Biochemist: The target is a SET domain-containing protein from the Terrabacteria group, possibly just one domain: MWFDHRLVMRPSPIHGVGTFTTQDITAGELLILVTGGLIYTREDRDLGRVRLAGELYNEEELPTGELIVTPKVFHYYINHADEPNIVDLTRHPASTQYVALRDIRAGEELTARYL

The starting design is a 74-residue minibinder: MLRIIDEVNDELYEIDTSSLLYNFDDGEIILRKEGDKYYIIFIGEDGEESKMEVLAEVFRDFRKFLLELVDNNR

Modelled complex:
Amino acid sequence: MWFDHRLVMRPSPIHGVGTFTTQDITAGELLILVTGGLIYTREDRDLGRVRLAGELYNEEELPTGELIVTPKVFHYYINHADEPNIVDLTRHPASTQYVALRDIRAGEELTARYL
Amino acid sequence: MLRIIDEVNDELYEIDTSSLLYNFDDGEIILRKEGDKYYIIFIGEDGEESKMEVLAEVFRDFRKFLLELVDNNR
Repeated sequence: MWFDHRLVMRPSPIHGVGTFTTQDITAGELLILVTGGLIYTREDRDLGRVRLAGELYNEEELPTGELIVTPKVFHYYINHADEPNIVDLTRHPASTQYVALRDIRAGEELTARYL
Repeated sequence: MLRIIDEVNDELYEIDTSSLLYNFDDGEIILRKEGDKYYIIFIGEDGEESKMEVLAEVFRDFRKFLLELVDNNR
């Protein structure tokens, strides 16, 4: 997992907590790389082999039919906008690569378009 | 091996990433408080540091998530 050093989390005027940049960012820069998560089967979940508090993570189904859980810290705190300033190049539940879609000024909140 | 260093509570945990159904890279995660500011720090196997200042509620929730990962590492 990797985050550009210019990024911080702050209260957001859009919703709850947001991610902001402290410095100017140029279009095309890589800002956030998230890989990993807890991967398990539906059987593992049904048998109670995985004991995770649901409020702390997102659960998604992989193409394999397995489940992946990721902590809400990383992609939960990127707010939605119809005209976003970042985009996820991978578009995969197990991997996120946020790049700057346009120039972003210091103090701006990072926003993505939710699918 | 993923090492989790909780500097606030003076705790160290280790996760064997090869023995779990995790998709985590090896390295270190550091939970650090400096004054009233909270940080989550990632150190990769190559020594590259990634540091994010977070809100106190985000820090507590992420610590709780990491402890659940440790508990699931049997």

How does it sit?

Structural biologist: Every structure and outcome here comes from a prediction model, not a measurement. The binder's fifth strand runs along the target's N-terminal stretch, with Glu53 pairing backbones with target Met9. Binder loop residues Leu21 and Asn23 hydrogen-bond to the backbone of target Ile39 and Gly37. The binder's helix lays Val58, Phe62 and Phe65 on a hydrophobic patch around target Pro71 and Val73.

Biochemist: True or false: Y22V, S50Y and R74F would cost the binder some binding.

Structural biologist: False; predicted binding is retained, but the starting design remains the incumbent. The pose changes: residue 22 moves from target Leu38 to Phe3 and Met9, and residue 50 from target Trp2 and Phe3 to Pro11. Residue 74 makes no lasting contact either way.

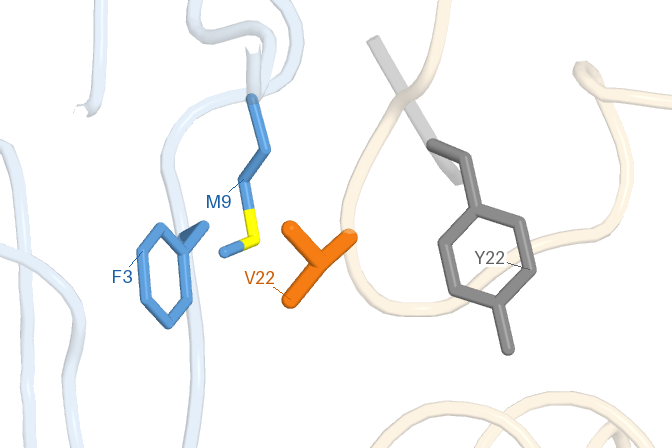
Y22V by target Phe3 and Met9, old binder overlaid on the new pose, with the old side chain gray, the new orange and target residues blue. Here and below, any dashes link polar atoms that lie close in one sampled model; the text counts only contacts that most of the models share.

Biochemist: Is the Y22L, E48I, V58M variant predicted to bind more strongly?

Structural biologist: No, more weakly, with no reliable pose. Isoleucine cannot keep Glu48's hydrogen bond to target Trp2, and methionine may crowd Val58's place among target Met9, Val73 and Tyr77.

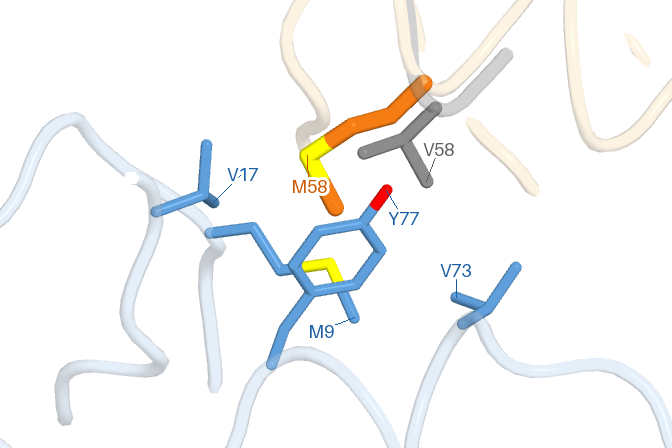
V58M with target Met9, Val17, Val73 and Tyr77.

Biochemist: Should I order L21V, E53K, F62L? Does it bind better or worse than the incumbent?

Structural biologist: Worse, in the prediction, and its placement is uncertain. Lysine would turn Glu53's salt bridge with target Arg10 into repulsion, while the smaller residues may cover target Tyr40 and Pro71 less well.

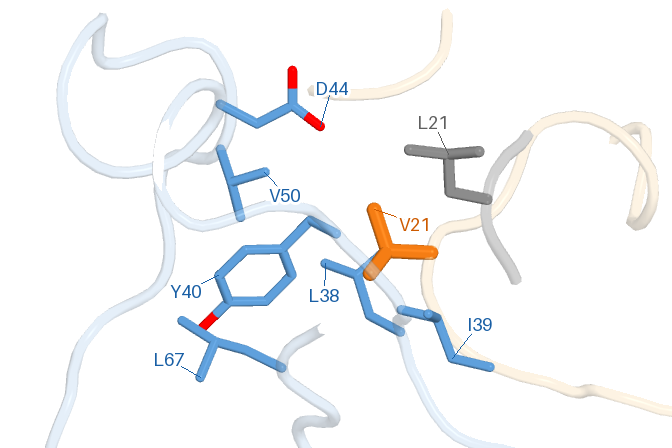
L21V on the earlier pose, near target Ile39 and Tyr40.

Biochemist: Would I40L, E53N, F65H outcompete the incumbent?

Structural biologist: No, it is expected to lose, and no pose is convincing. Ile40 had no steady contact, so likelier causes are the missing charge opposite target Arg10 and a more polar ring against target Tyr57 and Pro71.

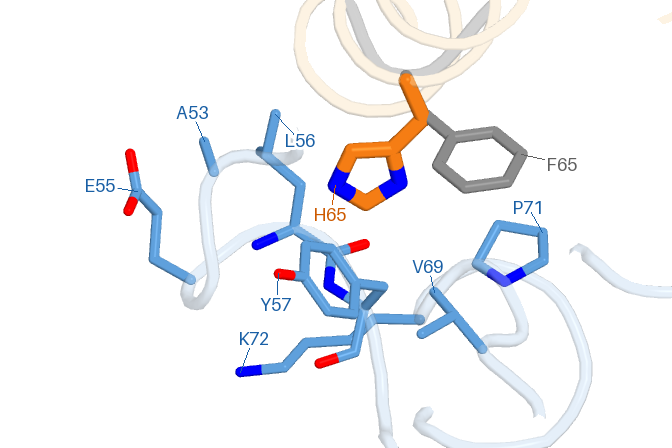
F65H on the earlier pose, near target Tyr57 and Pro71.

Biochemist: Do E53I, L55D and K64Y bring stronger binding?

Structural biologist: No, modelled binding weakens and the docking is unresolved. The salt bridge again loses its acid, and aspartate puts charge where Leu55 rested on target Pro11 and Val17. Tyrosine's effect beside target Leu56, which Lys64 touched, is unclear.

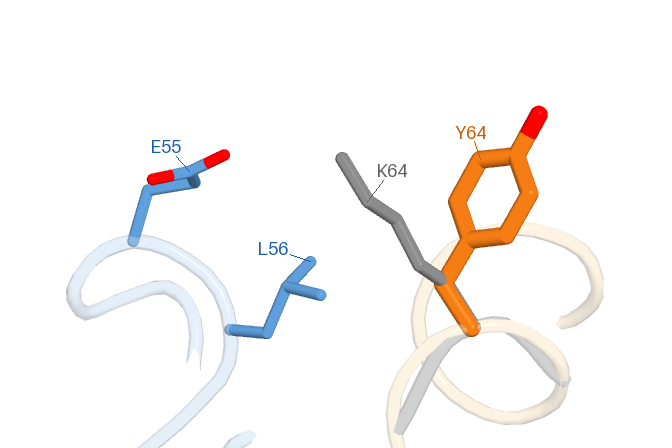
K64Y on the earlier pose, near target Glu55 and Leu56.

Biochemist: True or false: L21Y with M52R makes a weaker binder.

Structural biologist: True, as computed, with no dependable pose. Met52 nestles among target Phe3, Leu7 and Met9, greasy surroundings that probably disfavor arginine, although Tyr21 could contribute too.

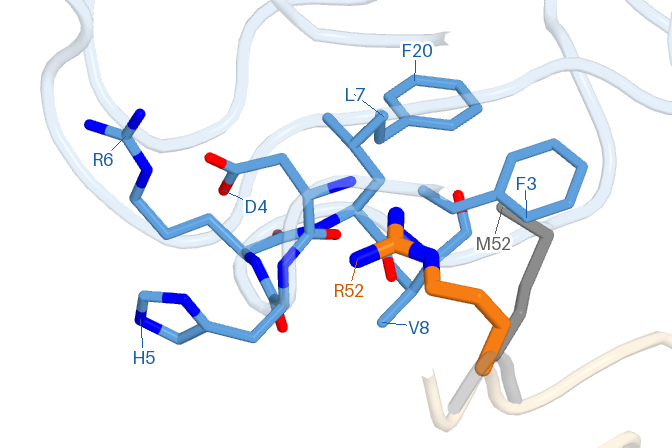
M52R on the earlier pose, near target Phe3 and Leu7.

Biochemist: True or false: L21W, F42Y and N73S would cost some binding.

Structural biologist: False; predicted binding improves, making this the incumbent. Trp21 trades leucine's contacts with target Ile39 and Tyr40 for packing on Val50 and a hydrogen bond to Asp44, which suits a large ring with an NH donor. Tyr42 keeps target Met1 but leaves Phe3 and Phe74, and residue 73 has no steady partner. Trp21 plausibly helps, but isn't tested alone.

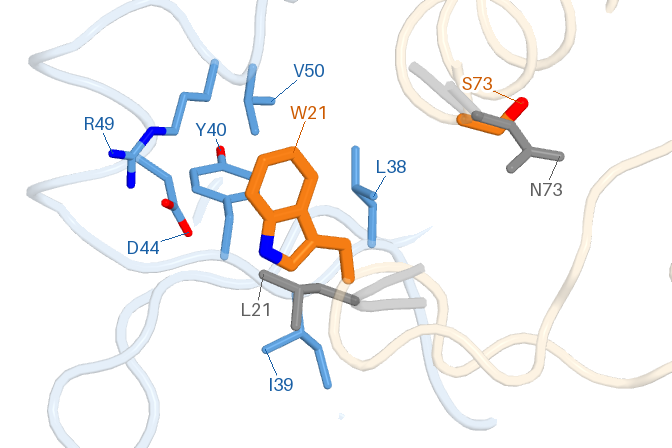
L21W and N73S with target Asp44, Arg49 and Val50.

Biochemist: Is L69E with N72G predicted to bind more strongly?

Structural biologist: No, far more weakly, without a credible pose. Glutamate puts charge where Leu69 met target Leu38. Glycine removes the side chain that touched target Val50 and hydrogen-bonded to Arg51's backbone, and may loosen the helix.

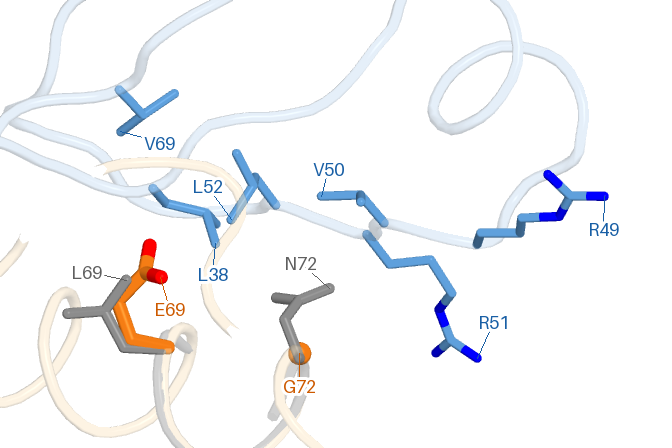
L69E and N72G on the earlier pose, near target Leu38, Val50 and Arg51.

Biochemist: If I order F24I, F62M, F65Y, is that better or worse?

Structural biologist: Worse; computed binding drops and the pose is doubtful. These phenylalanines all surround target Pro71, so changing them together probably disturbs an aromatic cradle.

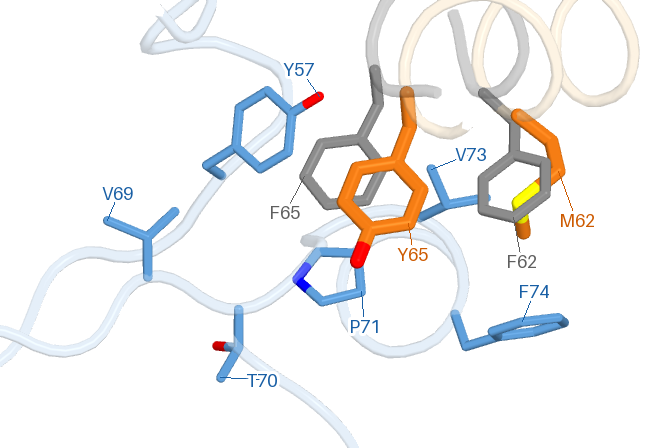
F62M and F65Y with target Pro71, Val73 and Phe74.

Biochemist: Would F24Y, E53A, L55A outcompete the incumbent?

Structural biologist: No, it would be expected to lose, and it finds no settled position. The alanines give up the salt bridge to target Arg10 and bulk against Pro11 and Val17. Tyr24's hydroxyl may also fit poorly near target Gly37.

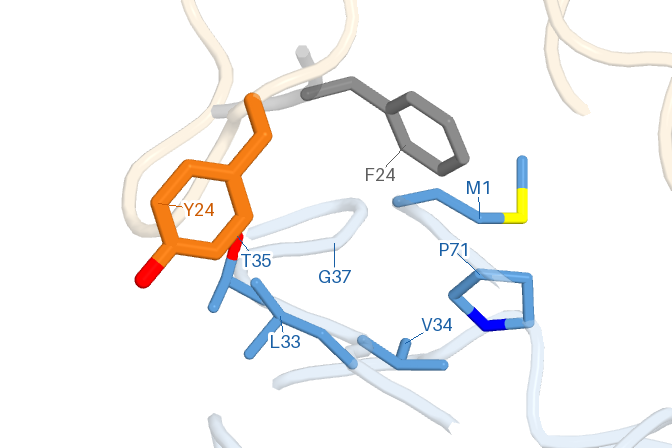
F24Y on the earlier pose, near target Gly37 and Pro71.

Biochemist: Do W21Y, Y22T and V58T strengthen binding?

Structural biologist: No, predicted binding weakens sharply, leaving no trustworthy pose. The rings that met target Asp44, Val50 and Leu38 shrink or vanish, and Thr58 brings a hydroxyl into valine's largely nonpolar site. Any of these could matter.

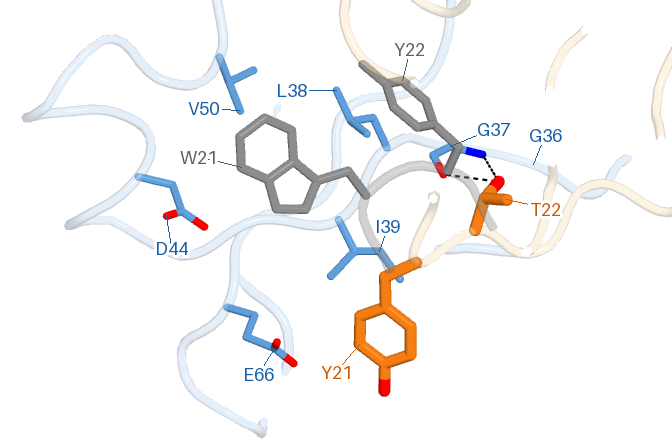
W21Y and Y22T with target Leu38, Asp44 and Val50.

Biochemist: True or false: W21Q, K64A and N72Q make a weaker binder.

Structural biologist: False; modelled binding barely shifts, so the incumbent stays. Gln21 keeps a hydrogen bond to target Asp44 and pairs backbones with Ile39. Gln72 adds target Leu38 and Arg49's backbone, while Ala64 only grazes target Leu56. Binder Phe65, Glu68 and Leu69 lose contacts, perhaps offsetting the gains.

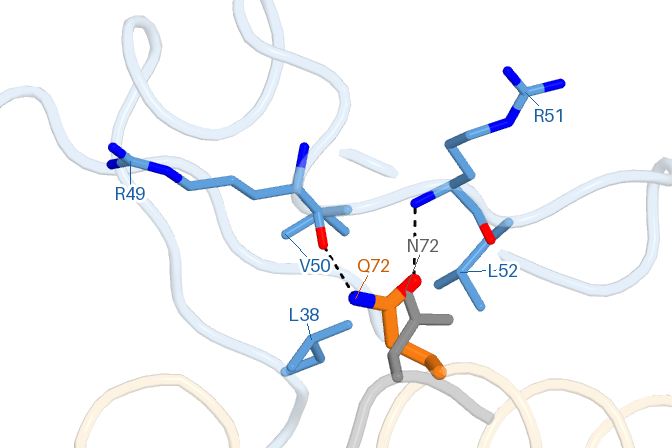
N72Q with target Leu38, Arg49, Val50 and Arg51.

Biochemist: True or false: S50L, E53L and L55Y would cost some binding.

Structural biologist: True, the predicted loss is large and the pose unreliable. Leucines can supply neither Ser50's hydrogen bond to target Phe3's backbone nor Glu53's salt bridge, and tyrosine may be too bulky beside target Pro11.

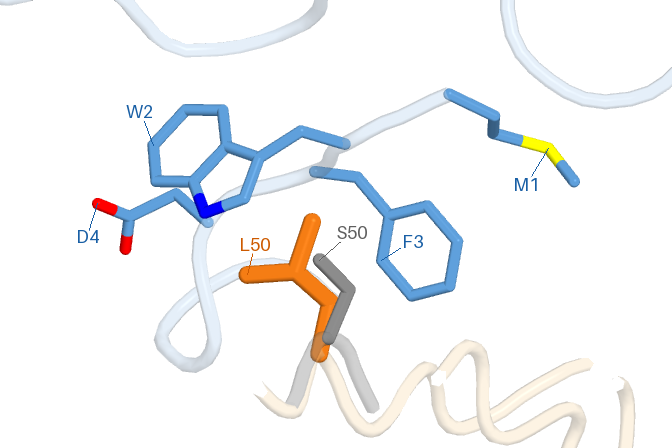
S50L on the earlier pose, near target Trp2 and Phe3.

Biochemist: Is F59L with D71E predicted to bind more strongly?

Structural biologist: Yes, and it becomes the incumbent. Neither helix position steadily touches the target, before or after. Binder Asn23 gains target Gly36, and binder Asp61 hydrogen-bonds to target Tyr77. The helix may settle differently, but the contacts don't establish why.

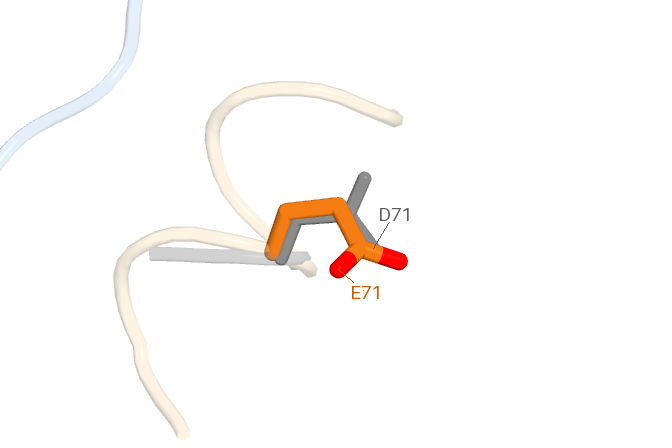
D71E, with no target residue close enough to draw.

Biochemist: Would an order of L12I, L20P, E68H get me better or worse binding?

Structural biologist: Far better, by prediction, so this takes over as incumbent. Residue 12 stays off the interface, Pro20 gives up leucine's contact with target Leu38, and His68 keeps target Leu52 but drops glutamate's hydrogen bonds to the backbone of Ala53 and Gly54. Meanwhile, Trp21 picks up target Tyr40 and hydrogen bonds to Ile39 and Asp44. Proline may stiffen the loop and position that tryptophan, though no variant isolates it.

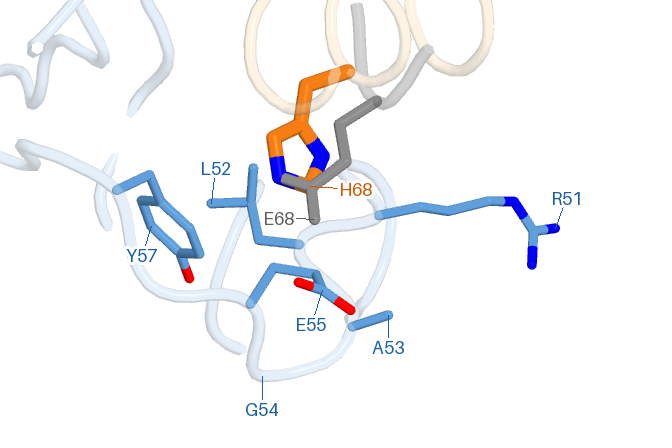
E68H with target Leu52, Ala53 and Gly54.

Biochemist: Would H68M with N72Q outcompete the incumbent?

Structural biologist: No, it is expected to lose badly. Met68 adds target Tyr57 and Gln72 reaches target Arg49's backbone, but Trp21 loses packing on target Leu38 and Ile39 and its bond to Asp44. Gln72 was tolerated earlier, so Met68 or the changed context may be responsible.

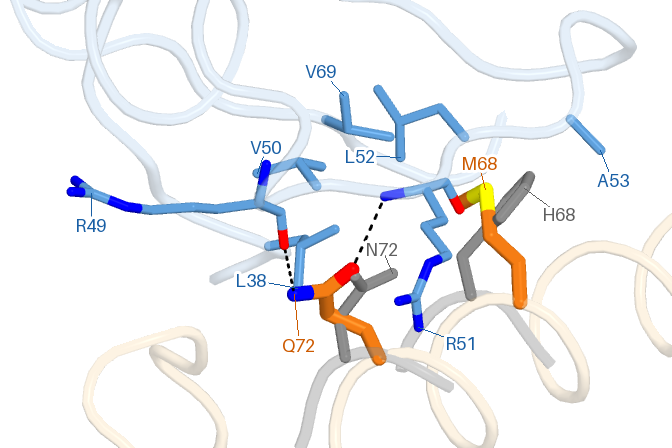
H68M and N72Q with target Arg49, Arg51 and Leu52.

Biochemist: Do W21Y, K51R and N72D bring stronger binding?

Structural biologist: No, computed binding falls steeply. Tyr21 keeps the backbone pairing with target Ile39 but loses Leu38, Arg49 and the hydrogen bond to Asp44. Asp72 holds target Arg51 but leaves Leu38 and Val50, and residue 51 remains peripheral. Thinner coverage around target Leu38 is a plausible cause.

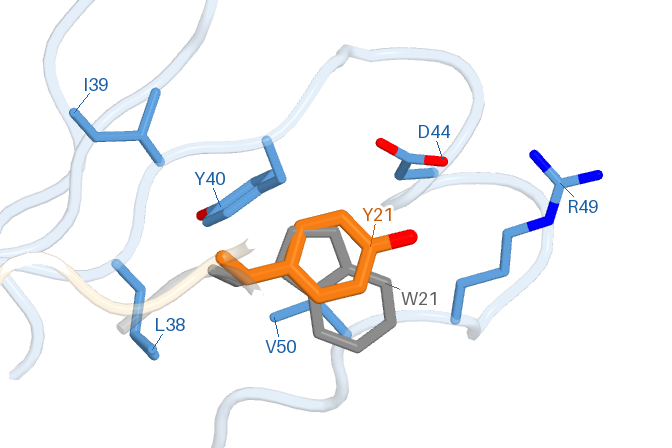
W21Y with target Leu38, Ile39, Asp44 and Arg49.

Biochemist: True or false: S50H, D61S and F65Y make a weaker binder.

Structural biologist: True, much weaker in the model. His50 hydrogen-bonds to target Trp2 instead of Phe3's backbone, Ser61 loses aspartate's bond to target Tyr77, and Tyr65 swaps target Gly37 for Tyr57. Trp21 also loses its bond to target Asp44, suggesting a wider shift.

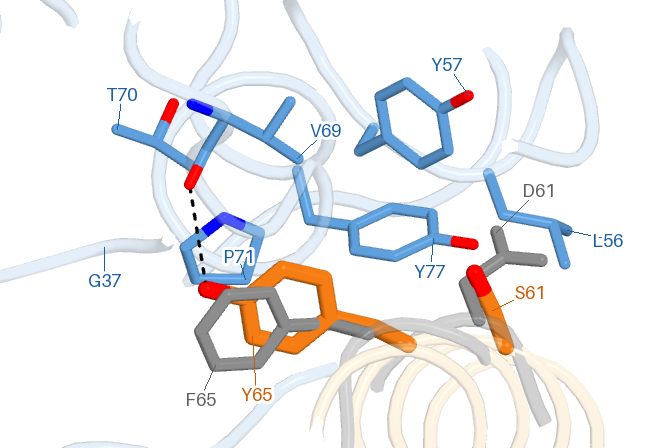
D61S and F65Y with target Tyr57, Pro71 and Tyr77.

Biochemist: Which design comes out best?

Structural biologist: The one carrying L21W, F42Y, N73S, F59L, D71E, L12I, L20P and E68H. It has a confident modelled interface and is predicted to bind far better than the start: MLRIIDEVNDEIYEIDTSSPWYNFDDGEIILRKEGDKYYIIYIGEDGEESKMEVLAEVLRDFRKFLLHLVENSR

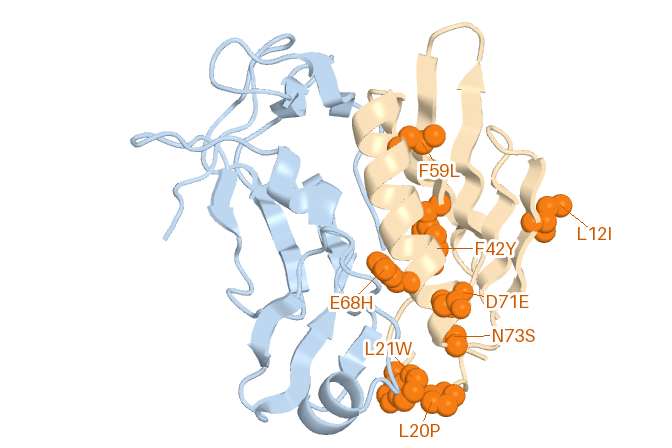
The final complex, target pale blue and binder pale orange, with side chains changed from the start as orange spheres.

Biochemist: So what does this target want?

Structural biologist: The predictions favor a large hydrogen-bond donor at binder position 21, ideally tryptophan following Pro20, reaching target Asp44. Along the binder's strand, they favor small, polar Ser50, hydrophobic Met52 and Leu55, and acidic Glu53 opposite target Arg10. Phe24, Phe62 and Phe65 enclose target Pro71, with compact Val58 nearby and Asp61 bonding to target Tyr77. His68, Leu69 and an amide at 72 cover target Leu38 and the Val50–Leu52 stretch.

They argue against charge at 52, 55 or 69, tyrosine at 21 or 65, and replacing Glu53. Since the mutations came in groups, each preference remains an inference.